Shaping a minibinder against a MerR-like DNA binding protein

A phenylalanine flanked by polar residues marked the binding site on the target, a MerR-like DNA binding protein from Chelatococcus asaccharovorans. Its ring projected from a helix, with loops and strands supplying the rest of the site.

Target sequence: MTYSLREISRTLGLSIGRVEQWRSRDYIKPNPSGWTADDAVRLLVLHDLHEIGFNGSEISFAIDNLRGCNEFDGQYLVISGSPFMQEGPATFKLATHARVVDRDEVGALAADCGLVTIVNLGDVAARARKALTQ

Starting minibinder, 90 residues: SLLEELREVKKKIFEELRAEFEKALKESKTFKEAREALNDLKEKFSKQFIEAVEESGLSPEERIEVLKEFNDELEKFKHKAFDELEEKFS

Co-folded model of the target and the binder:
């Protein structure tokens, strides 16, 4: 089942303009035949990260880990910031480190970082499936 | 200048990153394996460049400038690398 950009945006409750902007920036690449259910999961992850304040570069580094991903249950996207962050008006955050891991690996990644963001991909996939079946 | 010296270090890092990624992609048997290798390489070479910048004596403003350049280039590299992963394994 594939969707147009307009259909998938409206179905997920996302701004069509925002989704087009993300596509034009290559944050997401739909299949040539159209947007799929897996793309809906990627769009919702992208949306959630955007809503909690991630900038474009942070999102780009994180969301690429979902390319080629078609199994989300039991998987977690774990995102950590660069250790090179400095305070001040000239501070620049270096590339975001991100990985898709099993539940058993989340604790180890979190133990090595002072702050992580964890996205439960199974839960996001359930949200996407619910939206797409209505 | 110190800034231009760091830009030459950056060039060398991306040449090495490309070579190591091509080797890792050739050796990988699955998309997941190649993705993990790409993430490992990205982190390794980011650490190397950050250490070079920290040792450089650059001003805070110059450090930010060259780190932005590195990050922009790394973002482009990884995006293309994922295209290559999808091509090989899809």
């Amino acid at each position: 089942m594939t969707y147009s950009l307009r259909e998938i945006s409206r179905t997920l409750g996302l701004s069509i303009g925002r989704v087009e902007q993300w596509r034009s920036r290559d944050y997401i690449k739909p299949n040539p035949s159209g947007w799929t259910a897996d793309d809906a999961v990627r769009l919702l992850v992208l949306h959630d990260l955007h809503e909690i304040g991630f900038n474009g570069s942070e999102i780009s580094f994180a969301i690429d880990n979902l390319r080629g991903c078609n199994e989300f249950d039991g998987q977690y996207l774990v995102i950590s910031g660069s250790p090179f962050m400095q305070e001040g008006p000239a501070t620049f955050k270096l590339a975001t480190h991100a990985r898709v891991v099993d539940r058993d690996e989340v604790g180890a990644l979190a133990a090595d970082c002072g702050l992580v963001t964890i996205v439960n991909l199974g839960d996001v996939a359930a949200r996407a499936r619910k939206a797409l079946t209505q | 200048s110190l800034l231009e010296e760091l830009r030459e270090v950056k060039k060398k890092i991306f040449e090495e990153l490309r070579a190591e990624f091509e080797k890792a992609l050739k050796e990988s048997k699955t998309f997941k394996e190649a993705r993990e290798a790409l993430n490992d390489l990205k982190e390794k070479f980011s650490k190397q460049f950050i250490e070079a910048v920290e040792e450089s004596g650059l001003s805070p403003e110059e450090r930010i400038e060259v780190l932005k350049e590195f990050n922009d280039e790394l973002e482009k590299f990884k995006h293309k690398a994922f295209d290559e992963l999808e091509e090989k394994f899809s």

Every structure and outcome described here came from prediction, and none was measured.

The binder faced the target with its second and third helices. The second reached target Asn65 and Arg99, while the third ran from target Phe92 and Leu94, across that phenylalanine, Phe61, to Lys29 and Arg67. Each mutant was made from, and compared with, the working design, meaning the best so far, and its substitutions were kept only if it ranked higher. Substituted residues always belonged to the binder, and their contact partners to the target.

The first mutant changed His79 to Arg on the third helix, where the histidine had rested against target Asp26. The ranking hardly moved, so histidine stayed. Arginine kept that contact and added hydrogen bonds to target Ser60 and the backbone of Arg25, a reminder that extra contacts need not improve a design.

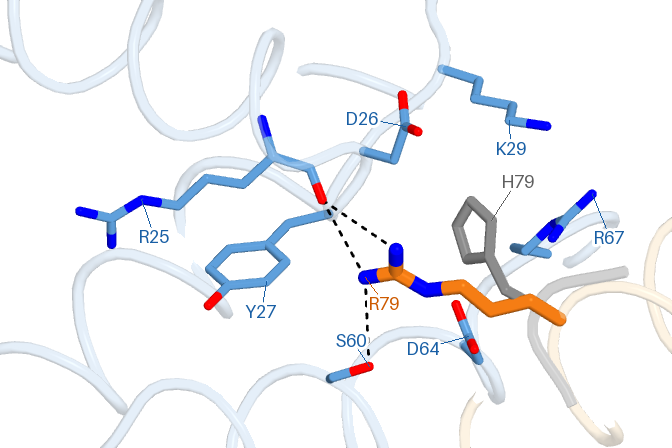
His79 to Arg, with the old side chain in gray, the new one in orange, and target residues including Arg25, Asp26 and Ser60 in blue. The close-ups each come from a single predicted structure, whose polar contacts are dashed; the text goes by what most predictions agree on, which may be fewer bonds.

Asn39 to Gln came together with Leu74 to Val. On the second helix, Asn39 had hydrogen bonded to target Asn65 and touched Arg99; on the third, Leu74 had leaned on target Phe61. This mutant ranked far lower. Glutamine only grazed Asn65, valine lost Phe61, and the binder shifted, breaking the salt bridge from its Asp40 to target Arg99. Both substitutions preserved chemical character, so side chain length or shape probably mattered at one or both positions.

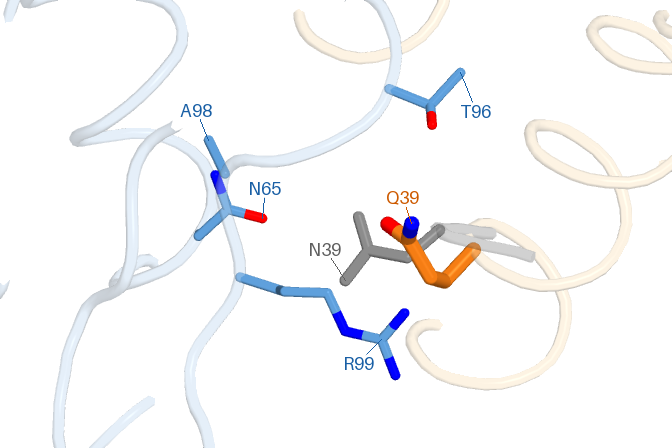
Asn39 to Gln beside target Asn65 and Arg99.

Glu55 to Lys reversed a charge on the second helix, at a position with no lasting target contact. It ranked about level with the working design. Lysine found no partner either, which probably explained the indifference.

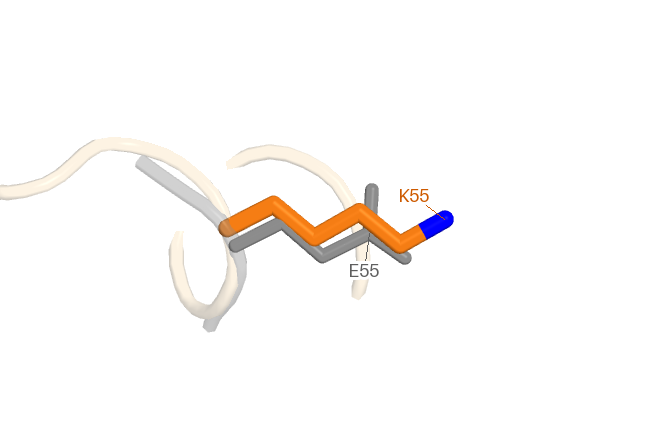
Glu55 to Lys, with no target residue near enough to show.

The next mutant paired Ile50 to Leu with Glu86 to Gln. Ile50, on the second helix, had touched target Leu94, and Glu86, late in the third, had formed a salt bridge with target Arg67. The pair ranked lower. Leucine still met Leu94, while glutamine held Arg67 through a hydrogen bond. Either the lost charge or the altered branching could have been responsible.

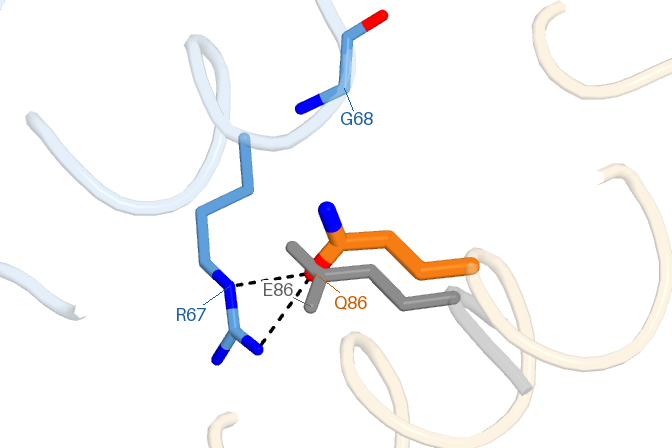
Glu86 to Gln near target Arg67 and Gly68.

Glu75 to Asp shortened a third-helix residue that had hydrogen bonded to target Ser60 and lain against Phe61. The result ranked lower. Aspartate only brushed Ser57, Ser60 and Phe61. Since the charge was unchanged, the likely cost was reach.

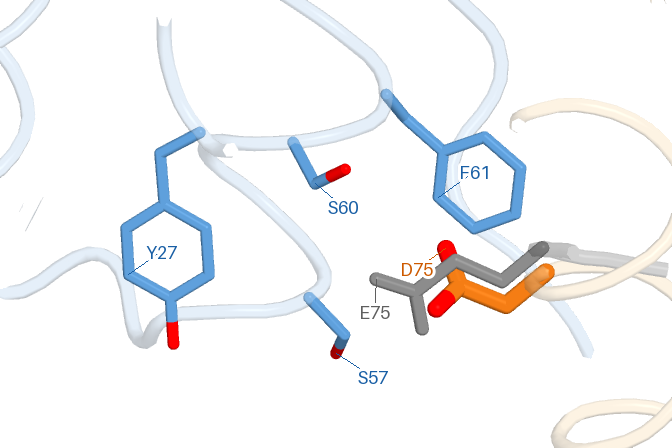
Glu75 to Asp facing target Ser57, Ser60 and Phe61.

Asp83 to Ser, farther along that helix, replaced a residue that had formed salt bridges with target Lys29 and Arg67. This also ranked lower. Small, neutral serine scarcely reached either partner, suggesting that this positive patch favored a carboxylate.

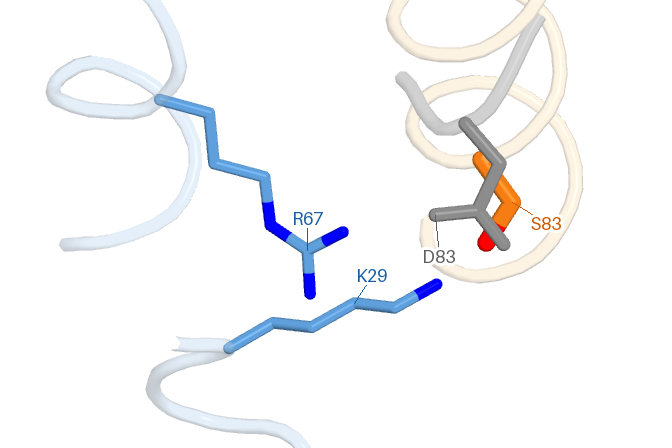
Asp83 to Ser beside target Lys29 and Arg67.

Lys68 to Asp and Phe82 to Leu were made together on the third helix. The lysine had lain against target Phe92, and the phenylalanine against Asp64 and Arg67. The mutant ranked far below the working design. Leucine retained both partners, but aspartate had none, and binder Asn71 lost its hydrogen bond to target Ser57. Lysine's long hydrocarbon stem may have suited an aromatic neighbor better than a short acid did, although the missing ring at position 82 could also have contributed.

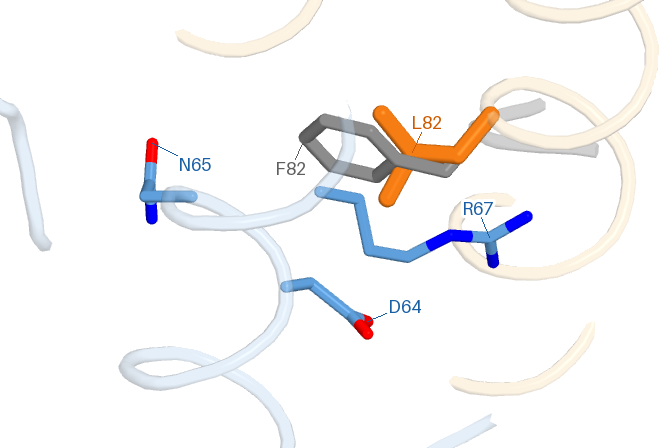
Phe82 to Leu near target Asp64, Asn65 and Arg67.

Another third-helix pair was Phe70 to His and Glu86 to Ser, whose original side chains had met target Leu94 and Arg67, respectively. A much lower ranking followed. Histidine made no stable contact, serine hardly reached Arg67, and binder Leu74 came away from target Phe61. A more polar ring may have suited Leu94 poorly, but its effect could not be separated from the serine's.

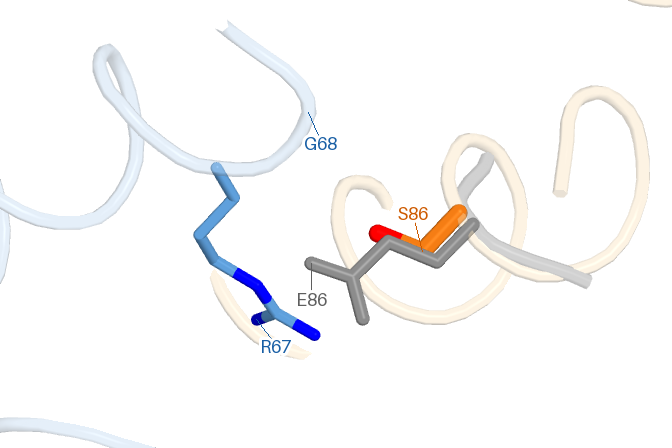
Glu86 to Ser near target Arg67 and Gly68.

Leu74 to Thr and Glu75 to Gln altered neighbors that had both touched target Phe61, with the glutamate also bonding to Ser60. Together they ranked lower. Glutamine kept the hydrogen bond but left the ring, which threonine only skimmed. As with the earlier substitutions at these positions, poorer coverage of Phe61 was a plausible cause.

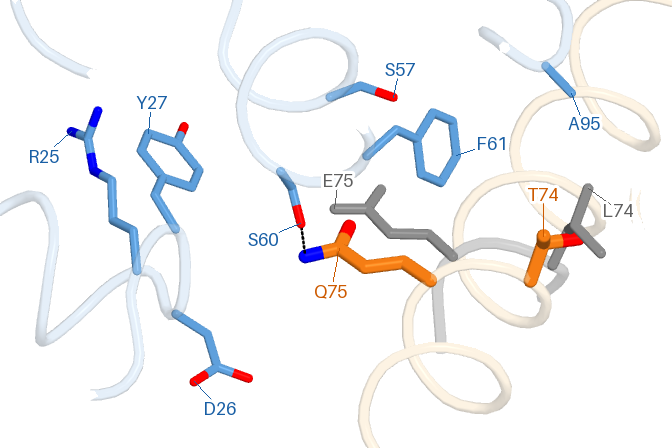
Leu74 to Thr and Glu75 to Gln around target Ser57, Ser60 and Phe61.

Arg35 to Leu changed a second-helix residue that had rested on target Asn65 and hydrogen bonded to its backbone. This single substitution ranked far lower. The binder could no longer be placed reliably, leaving no new contacts to interpret. Leucine's side chain cannot donate a hydrogen bond, so an anchor may have been lost.

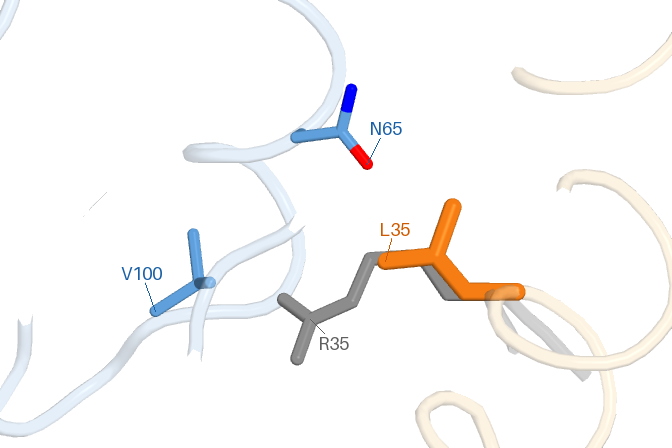
Arg35 to Leu with target Asn65 and Val100.

Glu43 to Ser, also on the second helix, replaced a residue that had touched target His97 and formed a salt bridge with Arg99. The mutant ranked lower. Serine hydrogen bonded to His97, but that apparently did not make up for the lost charge pair.

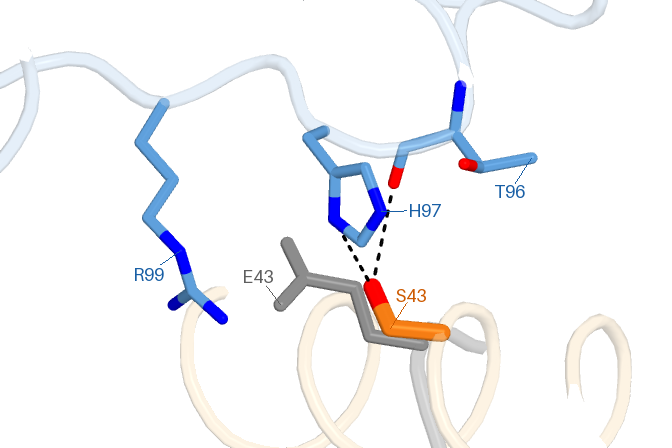
Glu43 to Ser beside target His97 and Arg99.

Glu54 to Met was combined with Glu86 to Val. Glu54, on the second helix, had lacked a regular partner, whereas Glu86 had paired with target Arg67. This mutant ranked higher, and both substitutions entered the working design. Methionine reached target Met85, valine lay against Arg67, and binder Lys32 gained a salt bridge to target Asp102. Added nonpolar contact may have helped, though neither substitution was tested alone. The salt bridge at position 86 was evidently dispensable here, a caution against blaming its loss for the earlier results.

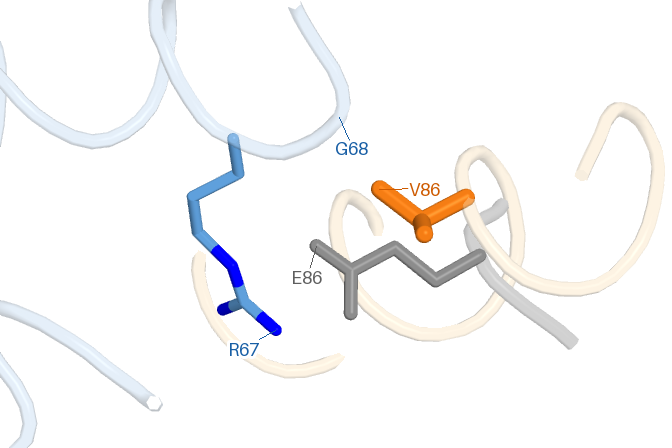
Glu86 to Val near target Arg67 and Gly68.

Next came Ser46 to Thr with His79 to Arg. Ser46, on the second helix, had just grazed target Ala95, while His79 now touched Asp26 and hydrogen bonded to Asp64. The combination ranked higher and became the working design. Threonine met target His97. Arginine formed salt bridges with Asp26 and Asp64 and hydrogen bonds to Ser60 and the backbones of Arg25 and Asp26, despite lying near the positive Arg67. Because it had made little difference before, the gain could have come from threonine, from arginine's new surroundings, or from both.

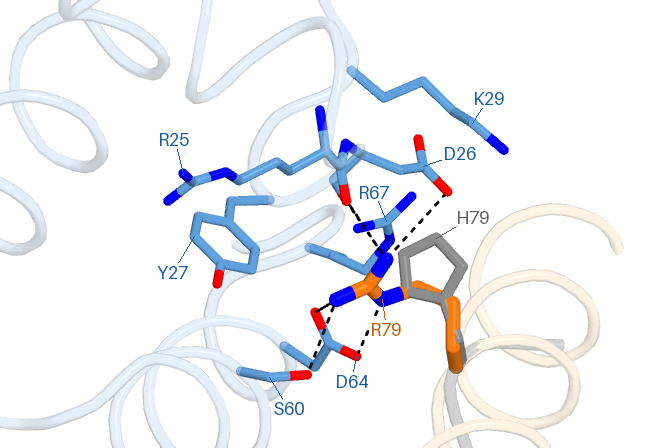
His79 to Arg among target Arg25, Asp26, Ser60, Asp64 and Arg67.

Arg35 to Lys and Arg79 to Tyr then replaced two arginines. The first had contacted target Val100 and the Asn65 backbone, and the second had held the network around Asp26 and Asp64. The ranking fell far lower, and no dependable binding arrangement emerged. Lysine kept the charge without arginine's broad hydrogen bonding group, while tyrosine gave up both, so either could have been the cause.

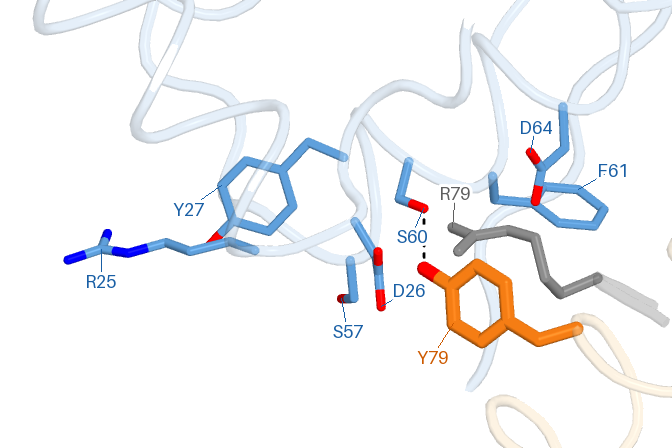
Arg79 to Tyr with target Arg25, Asp26, Ser60 and Asp64.

Lys32 to Tyr accompanied Phe82 to Asn. At this stage Lys32, on the second helix, had a salt bridge with target Glu71, and Phe82 lay over Asp64 and Asn65. This mutant also ranked much lower, with its position on the target uncertain. Both mutants lacking Phe82 had fared badly, hinting that its broad ring mattered, but each carried a second substitution.

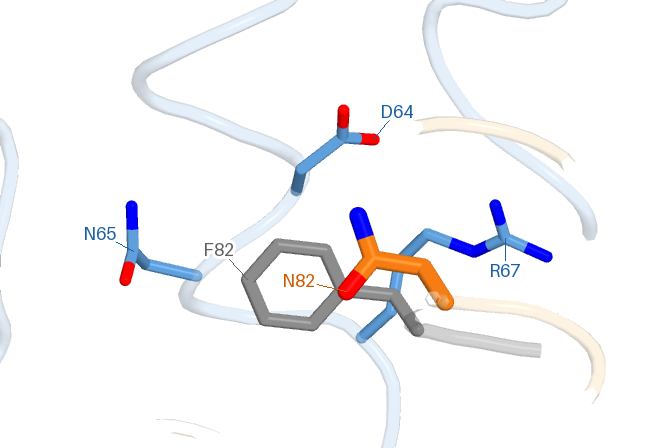
Phe82 to Asn near target Asp64, Asn65 and Arg67.

Asn39 to Thr revisited the residue that hydrogen bonded to target Asn65 and touched Arg99. It ranked far lower, and the prediction gave no trustworthy placement. Taken with the earlier glutamine, this suggested a need for an amide at just asparagine's length.

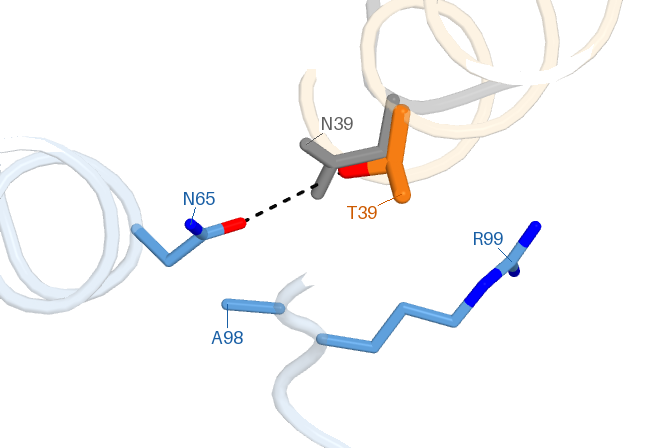
Asn39 to Thr with target Asn65, Ala98 and Arg99.

Phe31 to Asp put an acid on the second helix where a ring had touched target Gly68. The mutant ranked higher and was kept. Aspartate made no persistent target contact, but binder Lys32 regained target Asp102, and binder Arg35 added a hydrogen bond to the Arg67 backbone while leaving Val100. Binder Thr46 lost its contact with His97. Removing the ring may have let its neighbors settle differently, though no direct contact explained the gain.

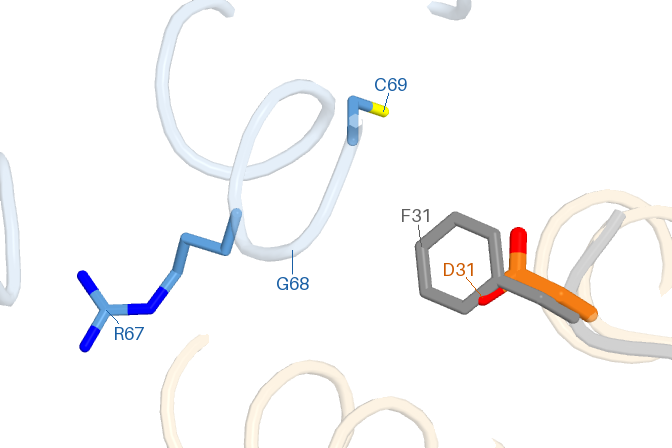
Phe31 to Asp near target Arg67, Gly68 and Cys69.

That mutant was the best overall, ranking far higher than the start, with a confidently predicted interface. It carried Phe31 to Asp, Ser46 to Thr, Glu54 to Met, His79 to Arg and Glu86 to Val.

Final sequence: SLLEELREVKKKIFEELRAEFEKALKESKTDKEAREALNDLKEKFTKQFIEAVMESGLSPEERIEVLKEFNDELEKFKRKAFDELVEKFS

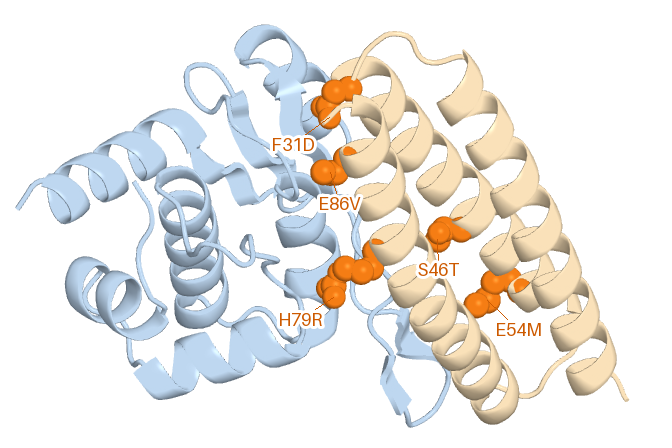
The final complex, with the target in pale blue, the binder in pale orange and the side chains that differ from the start as orange spheres.

On the binder's second helix, the predictions favored precise polar contacts: arginine at 35 for the backbone of target Asn65 and Arg67, asparagine at 39 for Asn65, and acids at 40 and 43 for Arg99, though position 40 was never varied. On the third helix, they favored Leu74 and Glu75, long enough to cover target Phe61, and an acid at 83 for Lys29 and Arg67. Binder Leu67, Asn71 and Lys78 also carried the modelled interface but went untested.

Paired substitutions gave less certain support for a long side chain at binder position 68, phenylalanines at 70 and 82, arginine at 79 facing target Asp26 and Asp64, and nonpolar residues at 54 and 86. At position 31, aspartate was preferred to phenylalanine. What the predictions disfavored was shortening the side chains over target Phe61, removing the acids at binder positions 43 and 83, and replacing the hydrogen bonding residues at 35 and 39.